# Editing a minibinder against ureidoglycolate lyase

The binder covered a surface of strands and loops on ureidoglycolate lyase from Rhizobium leguminosarum bv. trifolii, where phenylalanine and proline rings lay among charged side chains. Its 84 residues formed three helices, each of which reached the target.

Target sequence: MPEFLDIRPLTSAAFAAFGEVIEADPASMRLINGGTTERFHALAAAEAAGEGARVIINLFRGQPRNFPYDVDMMERHPFGSQSFSPVSGRPFLVVVSEDESGRPGRPQVFLARGDQGVNYRRNVWHHPLMALGEVSDFLVVDRDGAGNNLEEFFFETPYIIKEPAL

Starting binder sequence: GRQRRAARQRQQRREAGTQSPLEKFLTELLESVRAEHRKLRKDFSKRRQKGGVTLGDQLEFRKKSMFLEVASAFLYKLLDKLFP

In silico complex, binder last:
């Protein structure tokens, strides 16, 4: 039987098991610089485990995906967090799974608005970046360091995502 | 919705052996494209883990992978249209 995944709006509450949503959250706001700047404080904290590891900043350029799309695998980064903030201002898909005894469970799919980023906490199962519509750039904060920071799992039967309504 | 129901109905006909010749052909072609793409991704994952993947290897993988992704999306849509 084909396994279609529902797409839900990205919200901090729905995403809480996986990480943080990077957005202008009023609850985190502090007024600084003499009142000319709103600071949305500590939306996420980057993690970089291991001796000599460091947090680095990258630009990812993602190709738009084609739908219906087969989600046949998930990955995770055992030693660091990874955040994605859409510099191009376009919506994208966030695909994550809870851990089930060392393997990813059924993926959950979130439609992120172009004014929302995400941070995957250390070792959270996710599918690689899914840009929508056009080539899109993302500011990515993740780990540089020693060791194998990539774990992949291929499902026996892929899940399917239908084209999101934008 | 409609697409999910259609996909379930097509799968049920496949399991029961009641597909028309055209539906059977397109279904088998879609499954072949999906299987080839999965194999390509798994093989490349193994190569990456072992090291020695060049930029040329990455670009070739991207080209083949994107072609198969487009092909499978097209065949899914075609089946949905012809066999709702």
């Amino acid at each position: 039987m084909p396994e279609f995944l529902d797409i839900r709006p990205l919200t901090s509450a729905a995403f809480a098991a996986f990480g943080e949503v990077i957005e202008a959250d009023p609850a985190s706001m502090r007024l600084i610089n003499g009142g000319t700047t709103e600071r949305f404080h500590a939306l996420a904290a980057a993690e970089a485990a291991g001796e000599g590891a460091r947090v680095i900043i990258n630009l990812f350029r993602g190709q738009p995906r084609n739908f219906p799309y087969d989600v046949d695998m998930m990955e995770r980064h055992p030693f660091g967090s990874q955040s994605f903030s859409p510099v191009s201002g376009r919506p994208f898909l966030v695909v994550v799974s809870e851990d089930e005894s060392g393997r990813p469970g059924r993926p959950q799919v979130f439609l992120a608005r172009g004014d929302q980023g995400v941070n995957y906490r250390r070792n959270v199962w996710h599918h690689p970046l899914m840009a929508l519509g056009e080539v899109s750039d993302f500011l990515v904060v993740d780990r540089d360091g020693a060791g194998n920071n990539l774990e992949e799992f291929f499902f026996e039967t892929p899940y399917i995502i239908k084209e999101p309504a934008l | 919705g409609r697409q999910r129901r259609a996909a379930r109905q097509r799968q049920q006909r496949r399991e029961a052996g009641t597909q028309s010749p055209l539906e059977k052909f397109l279904t088998e072609l879609l499954e072949s494209v999906r299987a080839e793409h999965r194999k390509l991704r798994k093989d490349f994952s193994k190569r990456r883990q072992k090291g020695g993947v060049t930029l040329g290897d990455q670009l070739e993988f991207r080209k083949k992978s994107m072609f198969l992704e487009v092909a499978s999306a097209f065949l899914y849509k075609l089946l949905d249209k012809l066999f709702p």

All structures and binding effects here were computed, and only experiments could confirm them. Each variant was made from the baseline, the best design up to that point, and compared with it. Residues belong to the binder unless labelled as the target's.

## R34K/R41K/Y76W

Arg34 and Arg41 in helix 2 formed salt bridges with target Asp70 and Asp72, respectively. Tyr76 in helix 3 rested against target Pro68 and Ile160 and hydrogen-bonded to target Asp70. The edits were predicted to be tolerated, and the baseline stood. Both lysines kept the bridges, while tryptophan traded the hydrogen bond for contact with target Phe4, possibly an even exchange.

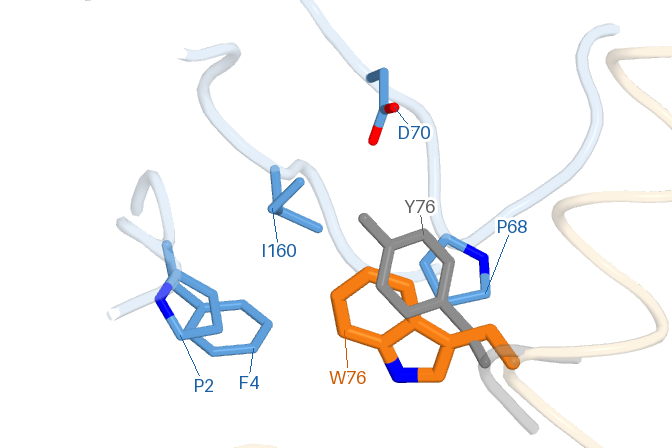
Y76W is shown with the old side chain gray, the new one orange, and target residues including Phe4, Pro68 and Asp70 blue. Here and below, any dashes link polar atoms that lie close in one sampled model; a bond that most other predictions lack is treated as absent in the text.

## R38I/A73V/K77V

Arg38 and Lys77 hydrogen-bonded to the backbone of target Phe155 and Phe67, respectively, and Ala73 sat against target Asn66 and Phe67. This variant was predicted to be severely damaging. Isoleucine reached target Asp72 and Phe154, but both backbone bonds vanished, as did Arg48's salt bridge to target Glu152. The added hydrophobic contact probably could not repay those losses.

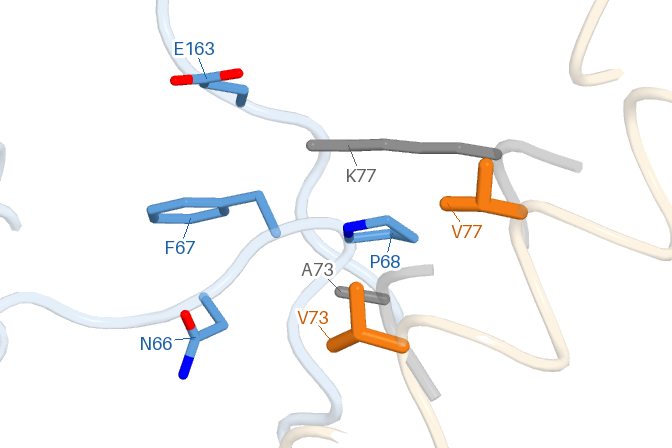
A73V and K77V appear beside target Asn66, Phe67 and Pro68.

## R4E/R38H/V70K

Arg4 in helix 1 touched target Phe4 and paired with target Asp6, Arg38 bonded to the target backbone, and Val70 grazed target Asn66. The combination was predicted to boost binding and became the baseline. His38 hydrogen-bonded to target Asp72 and lay against target Phe154, while Lys70 leaned on target Asn66. A polar ring plausibly suited that mixed acidic and aromatic patch, although no edit was isolated and Glu4 sat near the like charge of target Asp6.

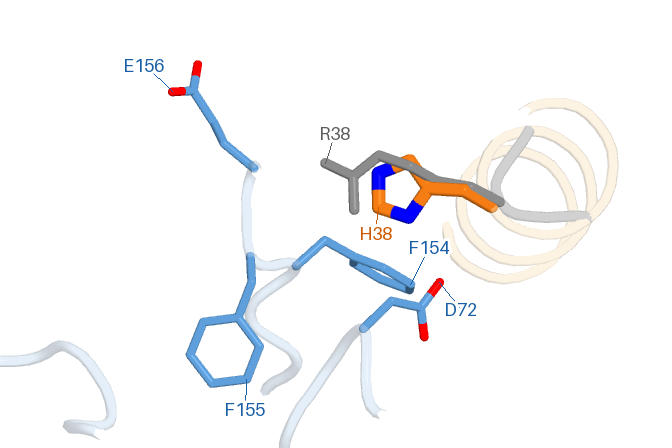
R38H is drawn with target Asp72, Phe154 and Phe155.

## Q3R/A7R/Q11R

Along helix 1, Gln3 only brushed the target, Ala7 touched target Pro2 and Phe4, and Gln11 met target Met1. Predicted binding was essentially unchanged. The arginines formed salt bridges with target Glu163 and Glu3, perhaps offset by Tyr76 losing its contacts with target Asp70 and Ile160.

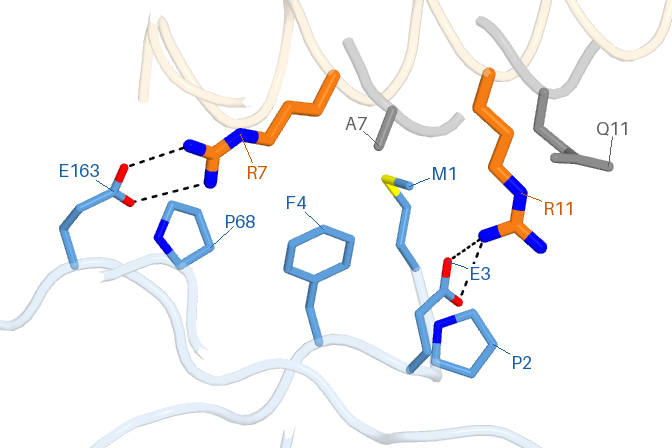
A7R and Q11R appear with target Met1, Glu3, Phe4 and Glu163.

## S45A/F67A

Ser45 hydrogen-bonded to target Glu152 and touched target Phe154, whereas the binder's Phe67 had no lasting target contact. Both alanines together were predicted to be tolerated, without gain. Ala45 still met the ring, suggesting that the serine's hydrogen bond was dispensable.

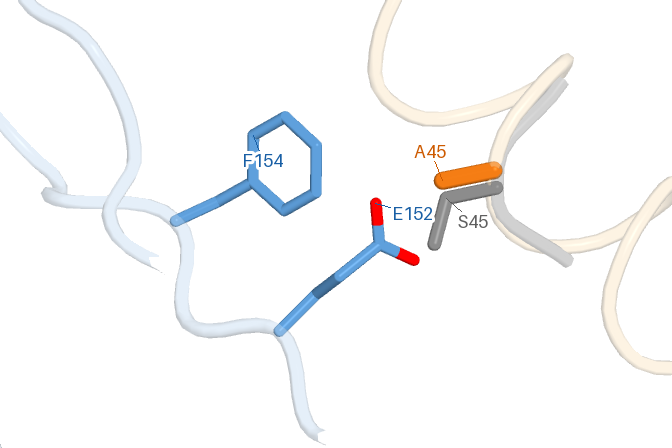
S45A is shown beside target Glu152 and Phe154.

## S45A/K50E/K77R

Ser45 contacted target Glu152 and Phe154, Lys50 had no steady partner, and Lys77 touched target Pro68 besides making its backbone bond. The predicted effect was neutral. Arg77 kept that bond but left the proline, and new contacts, including a salt bridge from Asp80 to target Lys162, may have balanced the losses.

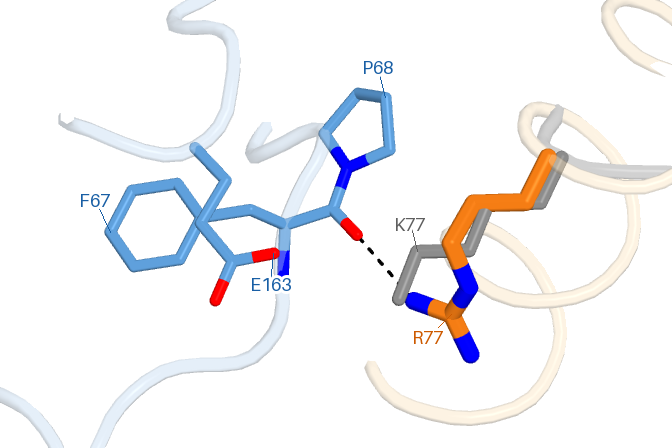
K77R is drawn with target Phe67, Pro68 and Glu163.

## E4K/R41L/A73L

Glu4 lay on target Phe4, Arg41 engaged target Asp72 and Phe154, and Ala73 adjoined target Asn66 and Phe67. These edits were predicted to destabilize the complex greatly. The binder could not be placed reliably, so its new contacts were unknown. Losing a salt bridge at 41 and crowding the target loop at 73 were possible causes.

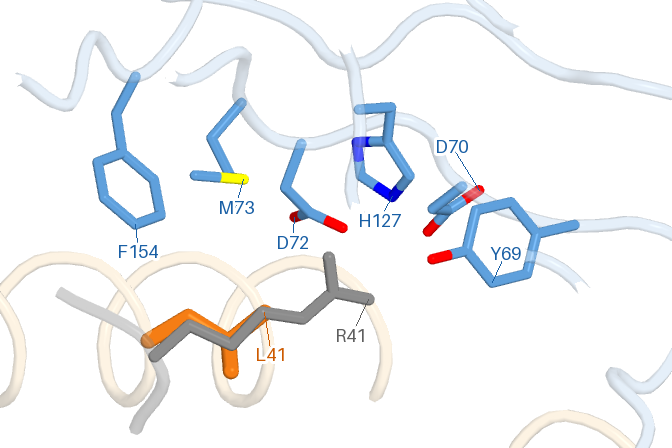
R41L is shown with target Asp70, Asp72 and Phe154.

## R8L/R34Y/R48K

Arg8 skimmed target Met1, while Arg34 and Arg48 paired with target Asp70 and Glu152, respectively. The variant was predicted to diminish binding. Lys48 preserved its bridge, but Tyr34 merely rested on target Asp70, and Tyr76 lost its hydrogen bond there. Leaving that carboxylate without either polar partner may have been costly.

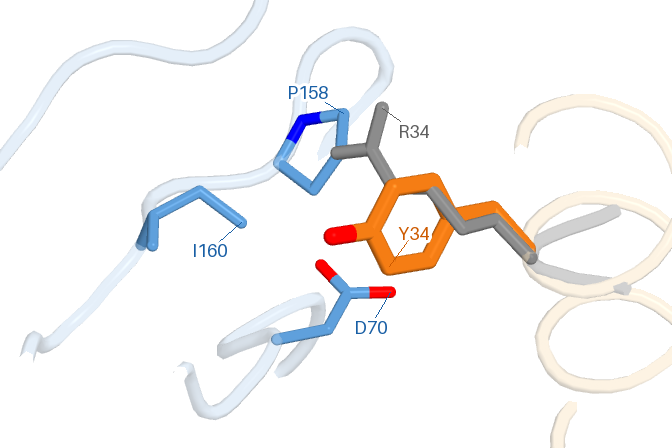
R34Y appears with target Asp70, Pro158 and Ile160.

## R41K/Q49R

Arg41 bridged to target Asp72, and Gln49 scarcely reached target Glu152. The pair of edits was predicted to be tolerated, leaving the baseline in place. Lys41 retained the bridge and Arg49 added one to target Glu152, a gain possibly cancelled by the loss of Tyr76's hydrogen bond.

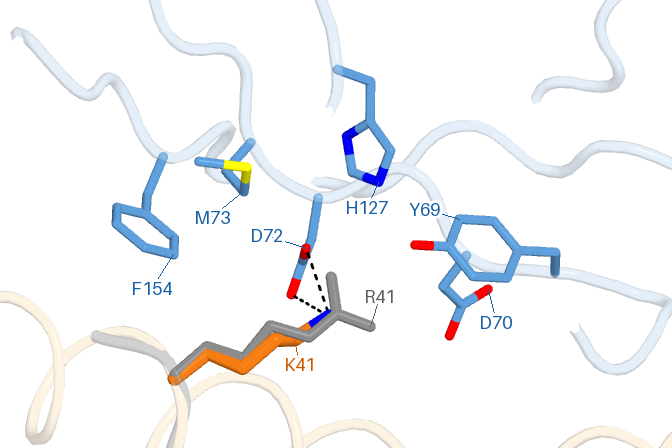
R41K is drawn with target Asp70, Asp72 and Phe154.

## Q3S/R34Q/K77R

Gln3 made only glancing contacts, Arg34 paired with target Asp70, and Lys77 engaged target Phe67 and Pro68. Computed binding hardly moved. Gln34 hydrogen-bonded to target Asp70 and Arg77 maintained the backbone bond, suggesting that a neutral donor could serve at position 34.

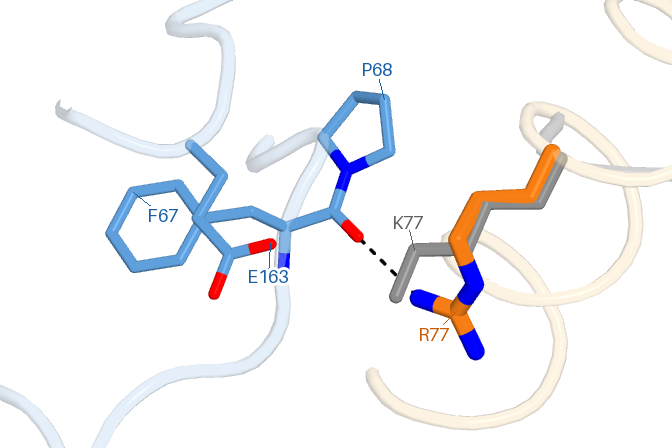
K77R appears beside target Phe67 and Pro68.

## A73G/Y76V

Ala73 and Tyr76 together covered target Asn66, Phe67 and Pro68, with the tyrosine extending to target Asp70 and Ile160. Shrinking both was predicted to diminish binding sharply. Glycine hardly met the loop, and valine retained only target Pro68. Lost packing was a likely cause, and glycine may also have loosened the helix.

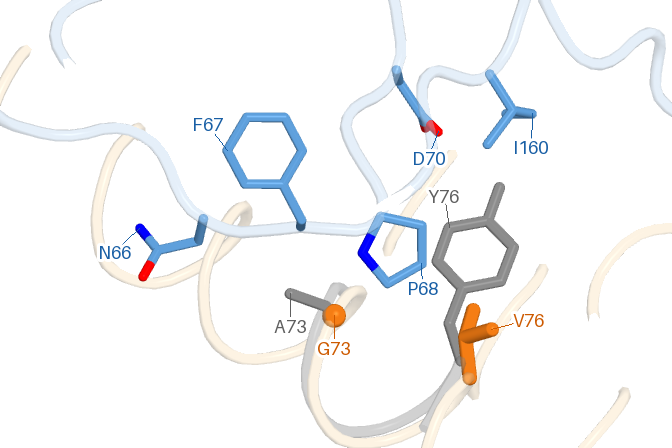
Y76V and A73G are shown with target Phe67, Pro68, Asp70 and Ile160.

## G1D/K77R

Gly1, at the binder's N-terminus, grazed target Lys162, and Lys77 contacted target Phe67 and Pro68. This variant was predicted to be slightly advantageous and became the baseline. Asp1 formed a salt bridge with target Lys162, Gln3 settled against the same lysine, and Arg77 kept the backbone bond. Since K77R had appeared in neutral variants, the new charge pair was the likelier contributor, though it was not tested alone.

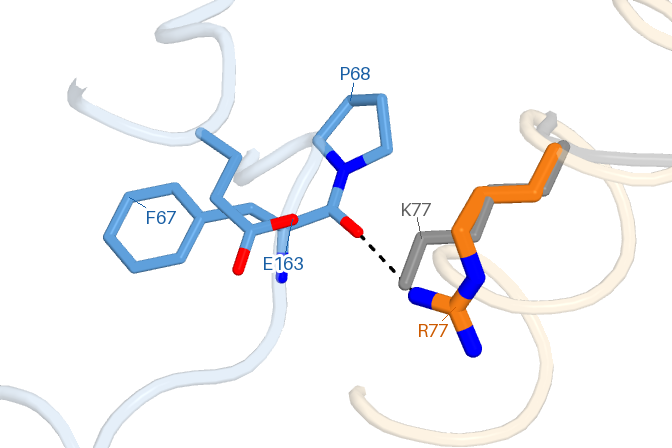
K77R is shown near target Phe67, Pro68 and Glu163.

## E4R/K70A/A73S

Glu4 sat on target Phe4 near target Asp6, Lys70 now only brushed target Asn66, and Ala73 lay against the same loop. The edits were predicted to be damaging. Arg4 paired with target Asp6 but approached the positive target Lys162, and Ser73 hydrogen-bonded to the loop backbone. Repulsion, or the cost of burying a hydroxyl, may have outweighed the new bonds.

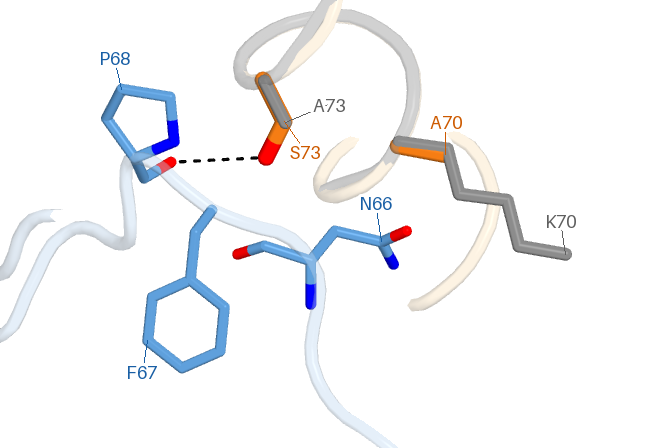
A73S and K70A appear with target Asn66, Phe67 and Pro68.

## R34Q/R41K/F67A

Arg34 and Arg41 bridged to target Asp70 and Asp72, while the binder's Phe67 lacked a steady partner. Together the edits were predicted to stabilize the complex slightly, and all were carried forward. Gln34 hydrogen-bonded to target Asp70, Tyr76 gained packing there, and Lys41 kept its bridge. Each edit had appeared in a neutral variant, and the contacts did not clearly explain the gain.

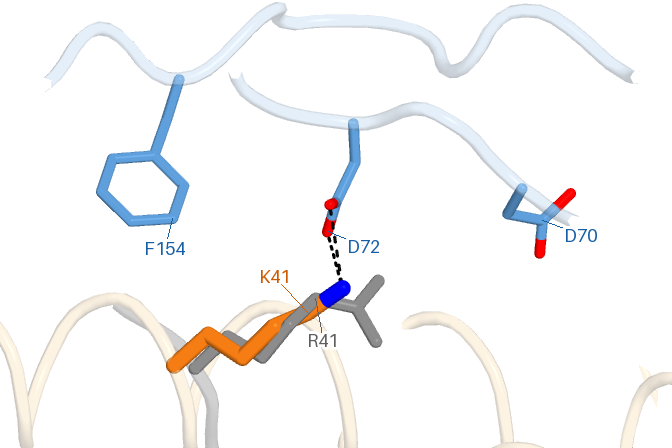
R41K is shown beside target Asp70, Asp72 and Phe154.

## D1S/E4R/R77K

In this baseline, Asp1 and Glu4 both formed salt bridges with target Lys162, and Arg77 bonded to the backbone of target Phe67. The changes were predicted to destabilize the complex. Lys77 regained target Pro68, but both bridges disappeared and Arg4 brought positive charge near target Lys162, which probably accounted for the decline.

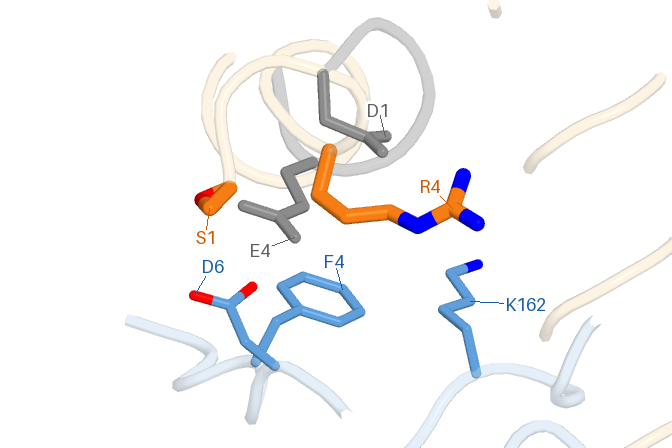
E4R and D1S are drawn with target Phe4, Asp6 and Lys162.

## D1G/E4R/K41R

Asp1 and Glu4 shared target Lys162, while Lys41 engaged target Asp72 and Phe154. Diminished binding was predicted. Gly1 made no lasting contact, Arg4 paired with target Asp6, and Arg41 kept only its salt bridge. Removing the two acids was again a plausible cause, although Tyr76 also lost its hydrogen bond.

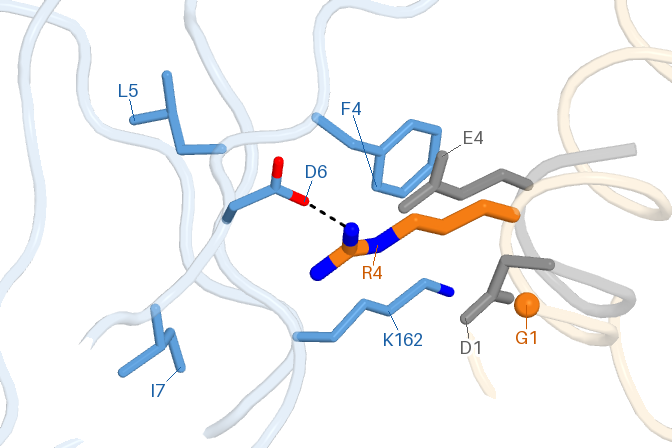
E4R and D1G appear with target Phe4, Asp6 and Lys162.

## G1D/R4E/R34Q/R38H/R41K/F67A/V70K/K77R

The best design was the baseline established by R34Q/R41K/F67A. Its interface was modelled with confidence, and it was predicted to bind far better than the start.

Final binder sequence: DRQERAARQRQQRREAGTQSPLEKFLTELLESVQAEHHKLKKDFSKRRQKGGVTLGDQLEFRKKSMALEKASAFLYRLLDKLFP

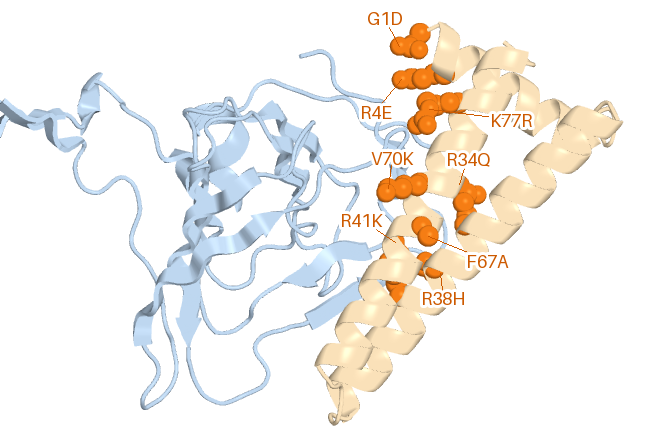
The final complex is shown with the target pale blue, the binder pale orange, and side chains that differ from the start as orange spheres.

## What the target wants from a binder

Near the N-terminus, the predictions favored acids at positions 1 and 4, facing target Lys162. Along helix 2, they favored a hydrogen-bond donor at 34 for target Asp70, histidine at 38 and a positive side chain at 41 for target Asp72 and Phe154, and a retained positive charge at 48 for target Glu152.

On helix 3, the preferred pattern was alanine at 73 against the target loop, a large aromatic at 76 over target Pro68 and Ile160, and lysine or arginine at 77 to reach the backbone of target Phe67. Glu69 engaged target Arg65, Asn66 and Tyr69 but was never varied.

The predictions disfavored variants with a positive charge at 4, tyrosine at 34, aliphatic residues at 38, 41, 76 or 77, or any tested replacement of Ala73. Because edits always came in groups, each of these preferences remained an inference.